# Minibinder substitutions against Cse2/CasB

This site on the type I-E CRISPR-associated protein Cse2/CasB from Pseudomonadota mixes basic, acidic and aromatic side chains across helices and loops. A binder has to cover nonpolar surface while compensating the charged groups that it separates from water.

Target sequence: MNTQSTNRRSAFVDYLFQRCQQDKGFAARMRRGDNPATEYQCWETLAAFGVNLEYANDRLPFALIAAAVARSDQTENGDLRIGQAIACAFKEGNQSEQAKARLRRLLACEDTEEVCRILRPLLRLIQSRITQPLDYAALLEDLCWFHKSSSQKKARWAQQFYHNPAEKNQGAA

Starting 78-residue minibinder: MTPDEDDELDKQRIVREARFNIEYAAPNPGDTEADVRRVAAESIAKGREIFDSPAHLARFIRIVEEILAEALAAKRRQ

All structures and outcomes here are computed predictions, plausible but untested by experiment. Each candidate makes one substitution in the binder and is compared with the parent sequence, the best design up to that point.

## Glu17Asp

Glu17 lies in helix 1 of the starting binder, which has no reliable placement on the target. Looking at Glu17Asp, the predicted binding verdict is strongly favorable, and it enters the parent sequence. Asp17 forms salt bridges with target Arg8 and Arg9. Since the charge is unchanged, the shorter side chain probably positions the carboxylate better.

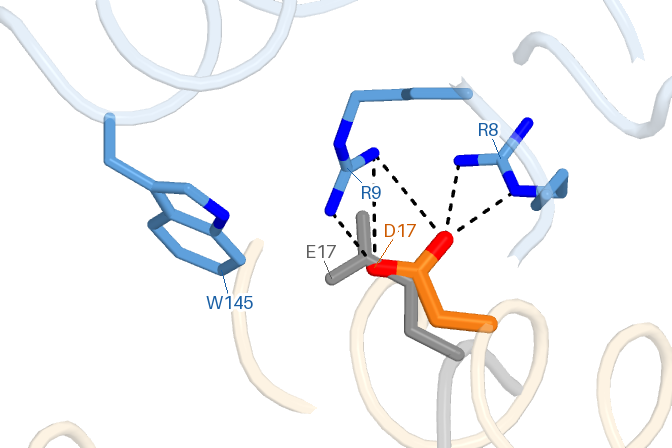
Glu17Asp, with the old side chain in gray, the new one in orange and target Arg8, Arg9 and Trp145 in blue. Here and below, any dashes link polar atoms that lie close in one sampled model; a bond that most other predictions lack is treated as absent in the text.

## Asp10Phe

Asp10, in helix 1, hydrogen-bonds to target Tyr55 and His147, touches Trp145 and pairs with Lys148. The computed binding call for Asp10Phe is a loss, so Asp10 stays. Phenylalanine still contacts Trp145, His147 and Lys148, but this apparently cannot repay the missing hydrogen bonds and salt bridge.

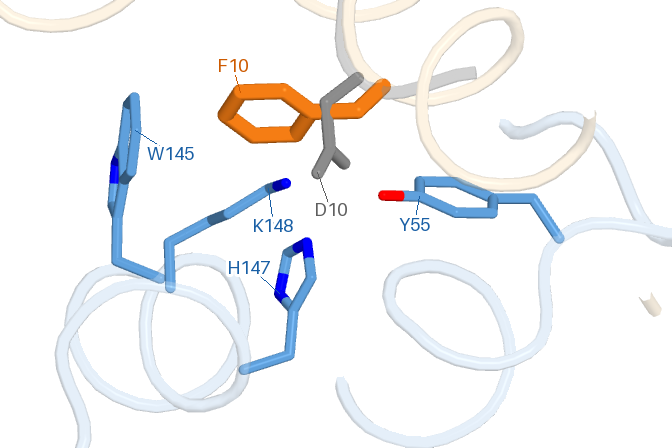
Asp10Phe beside target Tyr55, Trp145, His147 and Lys148.

## Leu9Tyr

Leu9, in helix 1, rests against target Tyr55. One would expect the Leu9Tyr candidate to bind far more weakly than the parent sequence, which keeps leucine. No dependable complex emerges, possibly because the larger ring does not fit beside Tyr55.

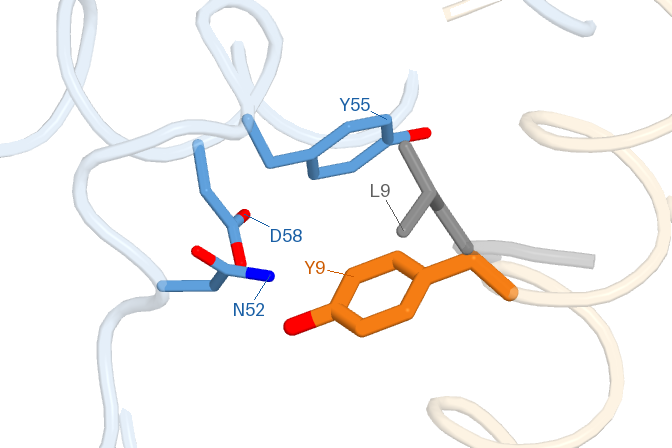
Leu9Tyr near target Asn52, Tyr55 and Asp58.

## Asp10Gln

Asp10Gln puts a longer, neutral amide in place of the carboxylate that engages target Tyr55, His147 and Lys148. The predicted verdict is strongly unfavorable, and the candidate is dropped. The binder's placement becomes uncertain, suggesting that polarity alone cannot replace aspartate's charge and reach.

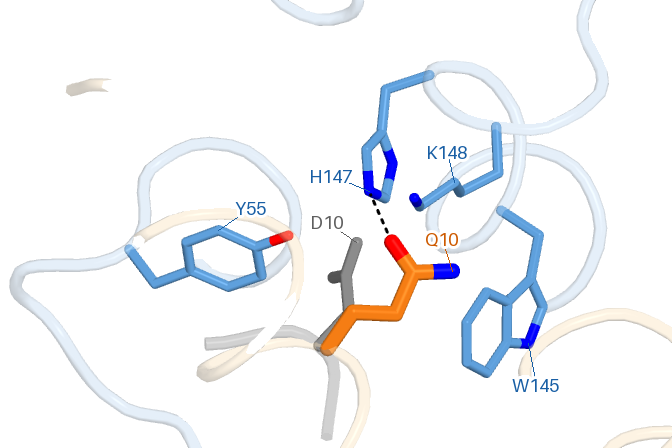
Asp10Gln with target Tyr55, Trp145, His147 and Lys148.

## Ile67Ala

Ile67, in helix 3, has no consistent contact with the target. The modelled binding call for Ile67Ala is essentially no change, and the parent sequence stands. Alanine also makes no lasting contact, as suits a position away from the interface.

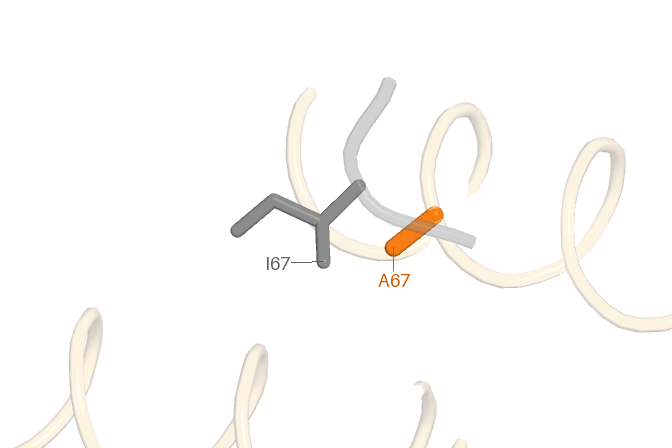
Ile67Ala, with no target residue close enough to draw.

## Phe51Leu

Phe51 sits in a binder loop without a regular target partner. One would expect Phe51Leu to bind more tightly, and it is carried forward. Leucine stays off the target too, but nearby binder Asp52 gains a salt bridge, and the Ile50 backbone a hydrogen bond, to target Lys148. Binder Arg13 also meets target Tyr55, while contacts with target His147 and Ser5 are lost. The benefit may be indirect, through a repositioned loop.

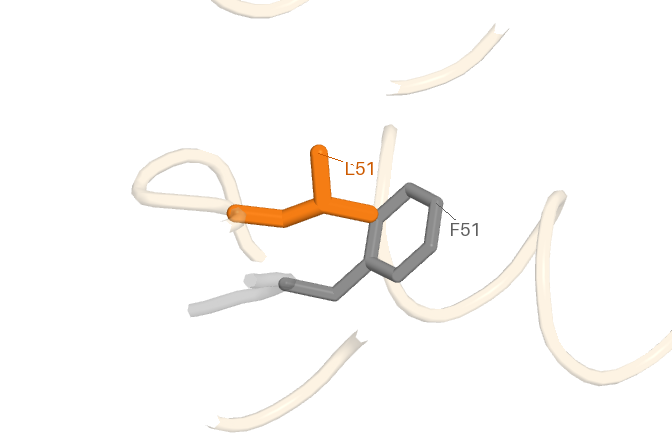
Phe51Leu, with no target residue within drawing range.

## Phe20Asp

Phe20, in helix 1, lies against target Thr6, Asn7, Arg8 and Ala11. For Phe20Asp, the predicted verdict is strongly unfavorable, so Phe20 remains. The binder no longer settles reliably on the target. Even with Arg8 nearby, a small acid seems a poor exchange for the ring's broad surface.

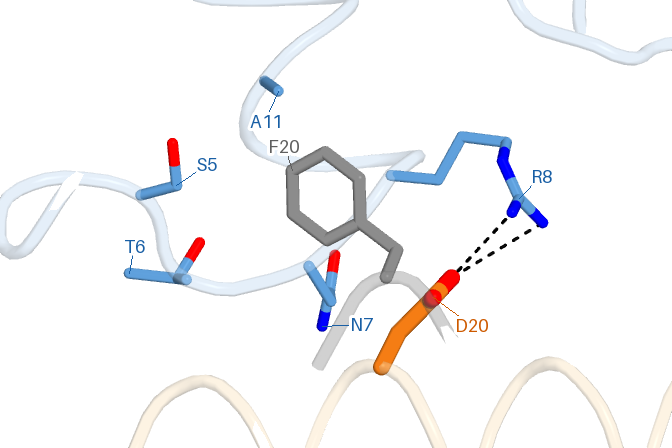
Phe20Asp beside target Thr6, Asn7, Arg8 and Ala11.

## Tyr24Thr

Tyr24, farther along helix 1, makes no persistent target contact. The computed binding call for Tyr24Thr is a gain, and it joins the parent sequence. Both Thr24 and binder Asn21 now touch target Thr6. The smaller side chain may let this target loop approach the helix.

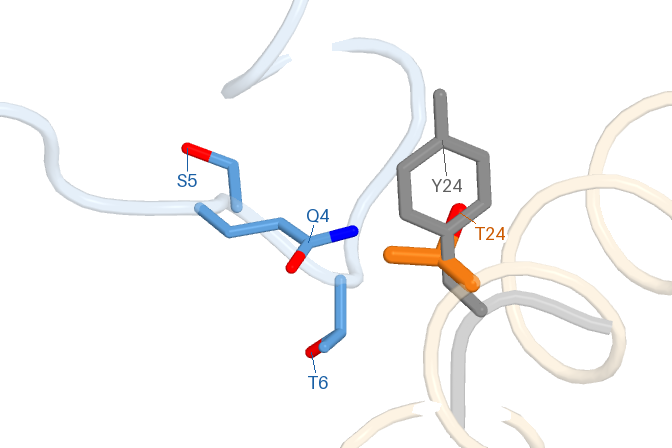
Tyr24Thr near target Gln4, Ser5 and Thr6.

## Phe20Val

Phe20Val exchanges the ring spanning target Thr6, Asn7, Arg8 and Ala11 for a small, branched hydrocarbon. One would expect much weaker binding, and the substitution is set aside. Valine reaches only Arg8, and binder Asp10 loses its salt bridge to target Lys148. Hydrophobicity without the ring's size and shape appears insufficient.

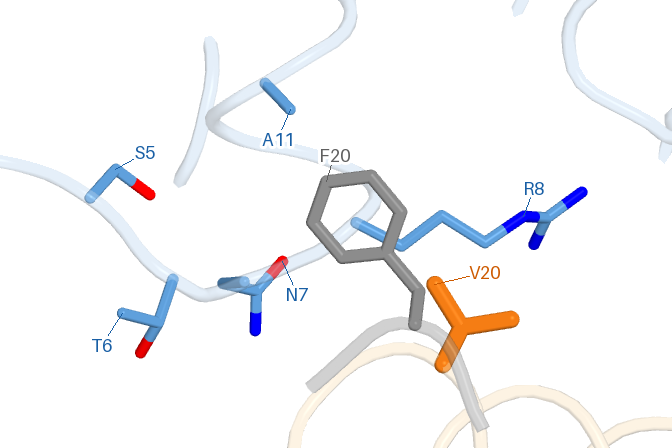
Phe20Val with target Thr6, Asn7, Arg8 and Ala11.

## Asp10Tyr

Asp10Tyr places a phenol where aspartate bonds with target Tyr55, His147 and Lys148. The modelled verdict is strongly unfavorable, leaving the parent sequence unchanged. No trustworthy bound arrangement results. Like phenylalanine and glutamine, tyrosine is larger and uncharged, so this position probably needs a compact acid.

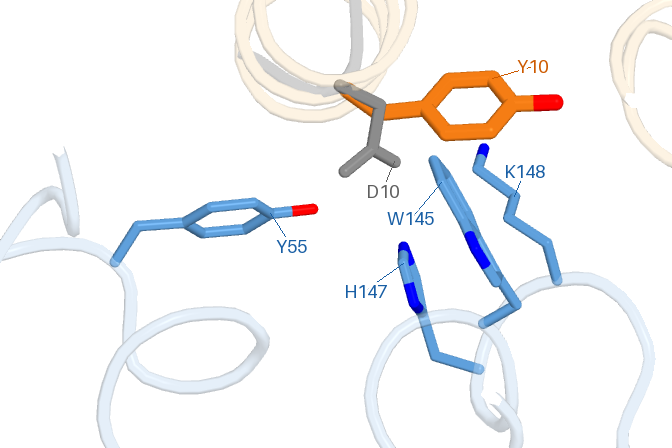
Asp10Tyr among target Tyr55, Trp145, His147 and Lys148.

## Phe20Gln

Phe20Gln substitutes a flexible amide for the ring covering target Thr6, Asn7, Arg8 and Ala11. The predicted binding call is a large loss, and phenylalanine is retained. Glutamine keeps only the Arg8 contact, and the binder's Ile50 backbone loses its hydrogen bond to target Lys148. Acidic, aliphatic and neutral polar replacements all fare badly, pointing to the ring's coverage as the important feature.

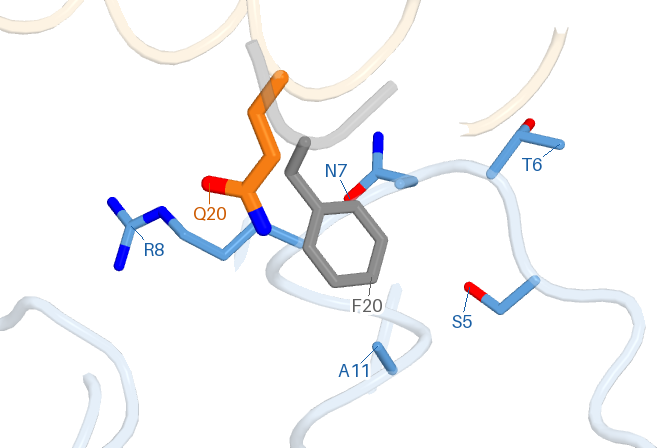
Phe20Gln near target Thr6, Asn7, Arg8 and Ala11.

## Asn21Asp

Asn21, in helix 1, touches target Thr6 and Asn7 and hydrogen-bonds to the Arg8 backbone. One would expect Asn21Asp to bind more tightly, and this candidate becomes the parent sequence. Aspartate keeps the Asn7 contact and the hydrogen bond, although it and binder Thr24 no longer nestle against Thr6. No new contact explains the gain, but the added negative charge may complement target Arg8 and Arg9.

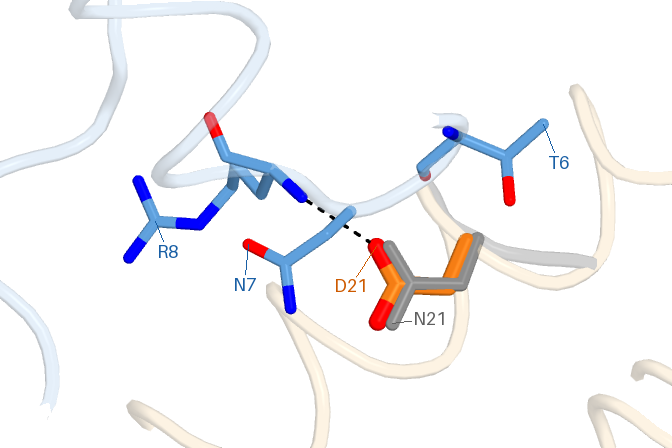
Asn21Asp beside target Thr6, Asn7 and Arg8.

## Arg16Tyr

Arg16, in helix 1, contacts target Gly50, hydrogen-bonds to its backbone and lies against the like-charged Arg8. Looking at Arg16Tyr, the computed verdict is unfavorable, so arginine stays. Tyrosine touches target Arg8, Phe49 and Gly50 but lacks the hydrogen bond, and binder Ile50 and Asp52 lose their polar links to target Lys148. These losses seem to outweigh any relief of repulsion.

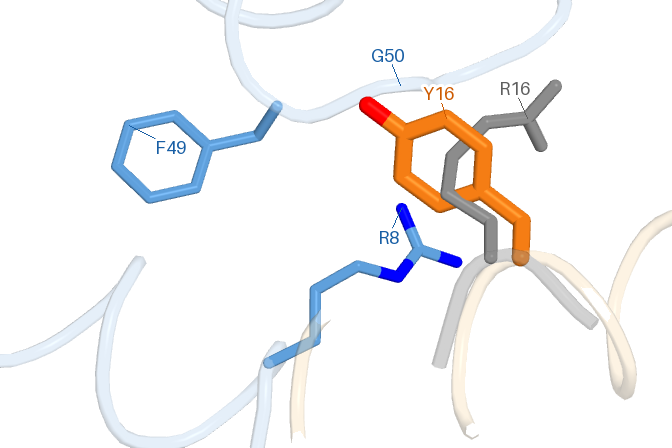
Arg16Tyr with target Arg8, Phe49 and Gly50.

## Asp6Val

Asp6, early in helix 1, leans on target Tyr55. The predicted binding call for Asp6Val is no appreciable change, and it is not adopted. Valine only grazes target Tyr55, His147 and Lys148, suggesting that this position contributes little.

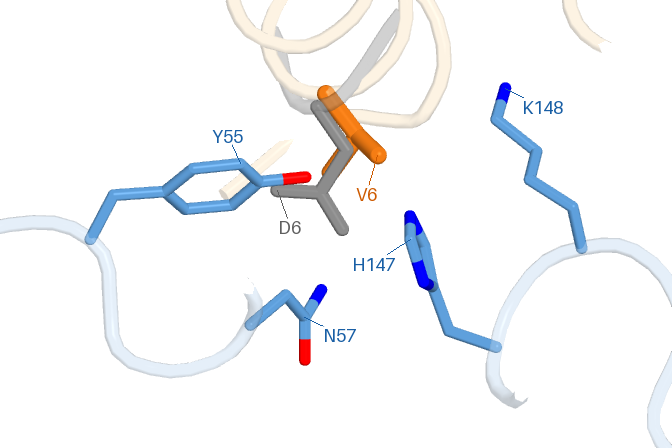
Asp6Val near target Tyr55, Asn57, His147 and Lys148.

## Arg13Met

Arg13, in helix 1, forms a salt bridge with target Asp58, hydrogen-bonds to the Asn57 and Cys144 backbones, and lies against Tyr55 and Trp145. One would expect Arg13Met to bind more weakly, and the parent sequence is kept. Methionine still touches Asp58 and Trp145 but supplies none of those polar bonds, which likely accounts for the decline.

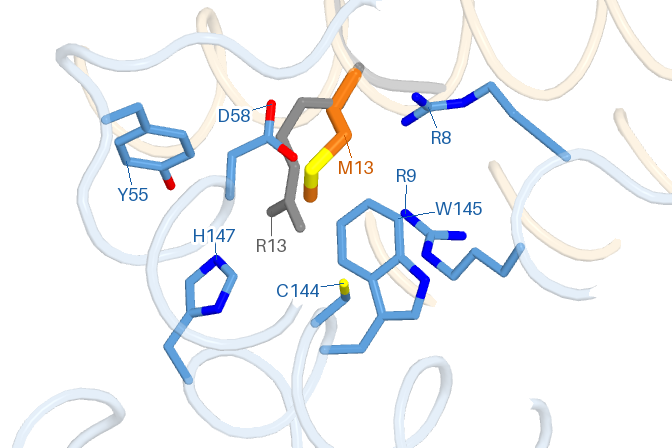
Arg13Met among target residues including Tyr55, Asp58, Cys144 and Trp145.

## Glu17Asp, Asn21Asp, Tyr24Thr and Phe51Leu together

The best design carries these four substitutions. It has a confidently modelled interface and is predicted to bind far better than the start.

Final sequence: MTPDEDDELDKQRIVRDARFDIETAAPNPGDTEADVRRVAAESIAKGREILDSPAHLARFIRIVEEILAEALAAKRRQ

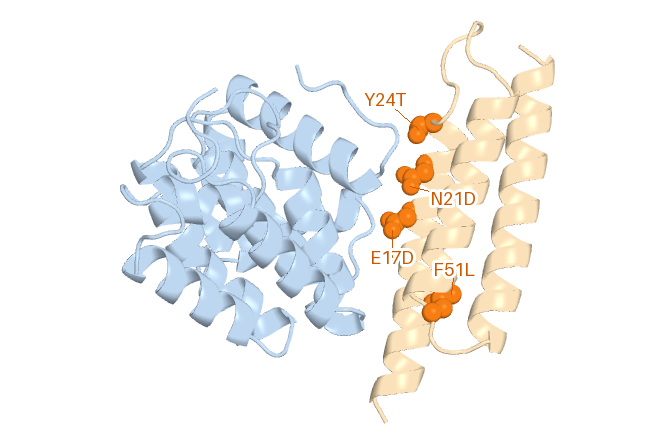
The final complex, with the target pale blue, the binder pale orange and side chains that differ from the start as orange spheres.

## What this target wants from a binder

The predictions favor an interface carried by binder helix 1, with short acids facing basic parts of the target: Asp10 at target Lys148, Asp17 at Arg8 and Arg9, and Asp21 at the Arg8 backbone. They favor arginine at binder positions 13 and 16, where it bonds to the target backbone, with Arg13 also pairing with target Asp58.

For shape, the preferred binder residues are Leu9 against target Tyr55, the broad ring of Phe20 across Thr6, Asn7, Arg8 and Ala11, and a small Thr24 beside Thr6. Outside helix 1, binder Lys46 pairs with target Glu141, while binder Ile50 and Asp52 engage target Lys148, perhaps helped by leucine at position 51.

Binder positions 6 and 67 tolerate the substitutions tried. The predictions argue against larger neutral residues at 10, tyrosine at 9, 16 or 24, methionine at 13, the longer glutamate at 17 and removal of the ring at 20.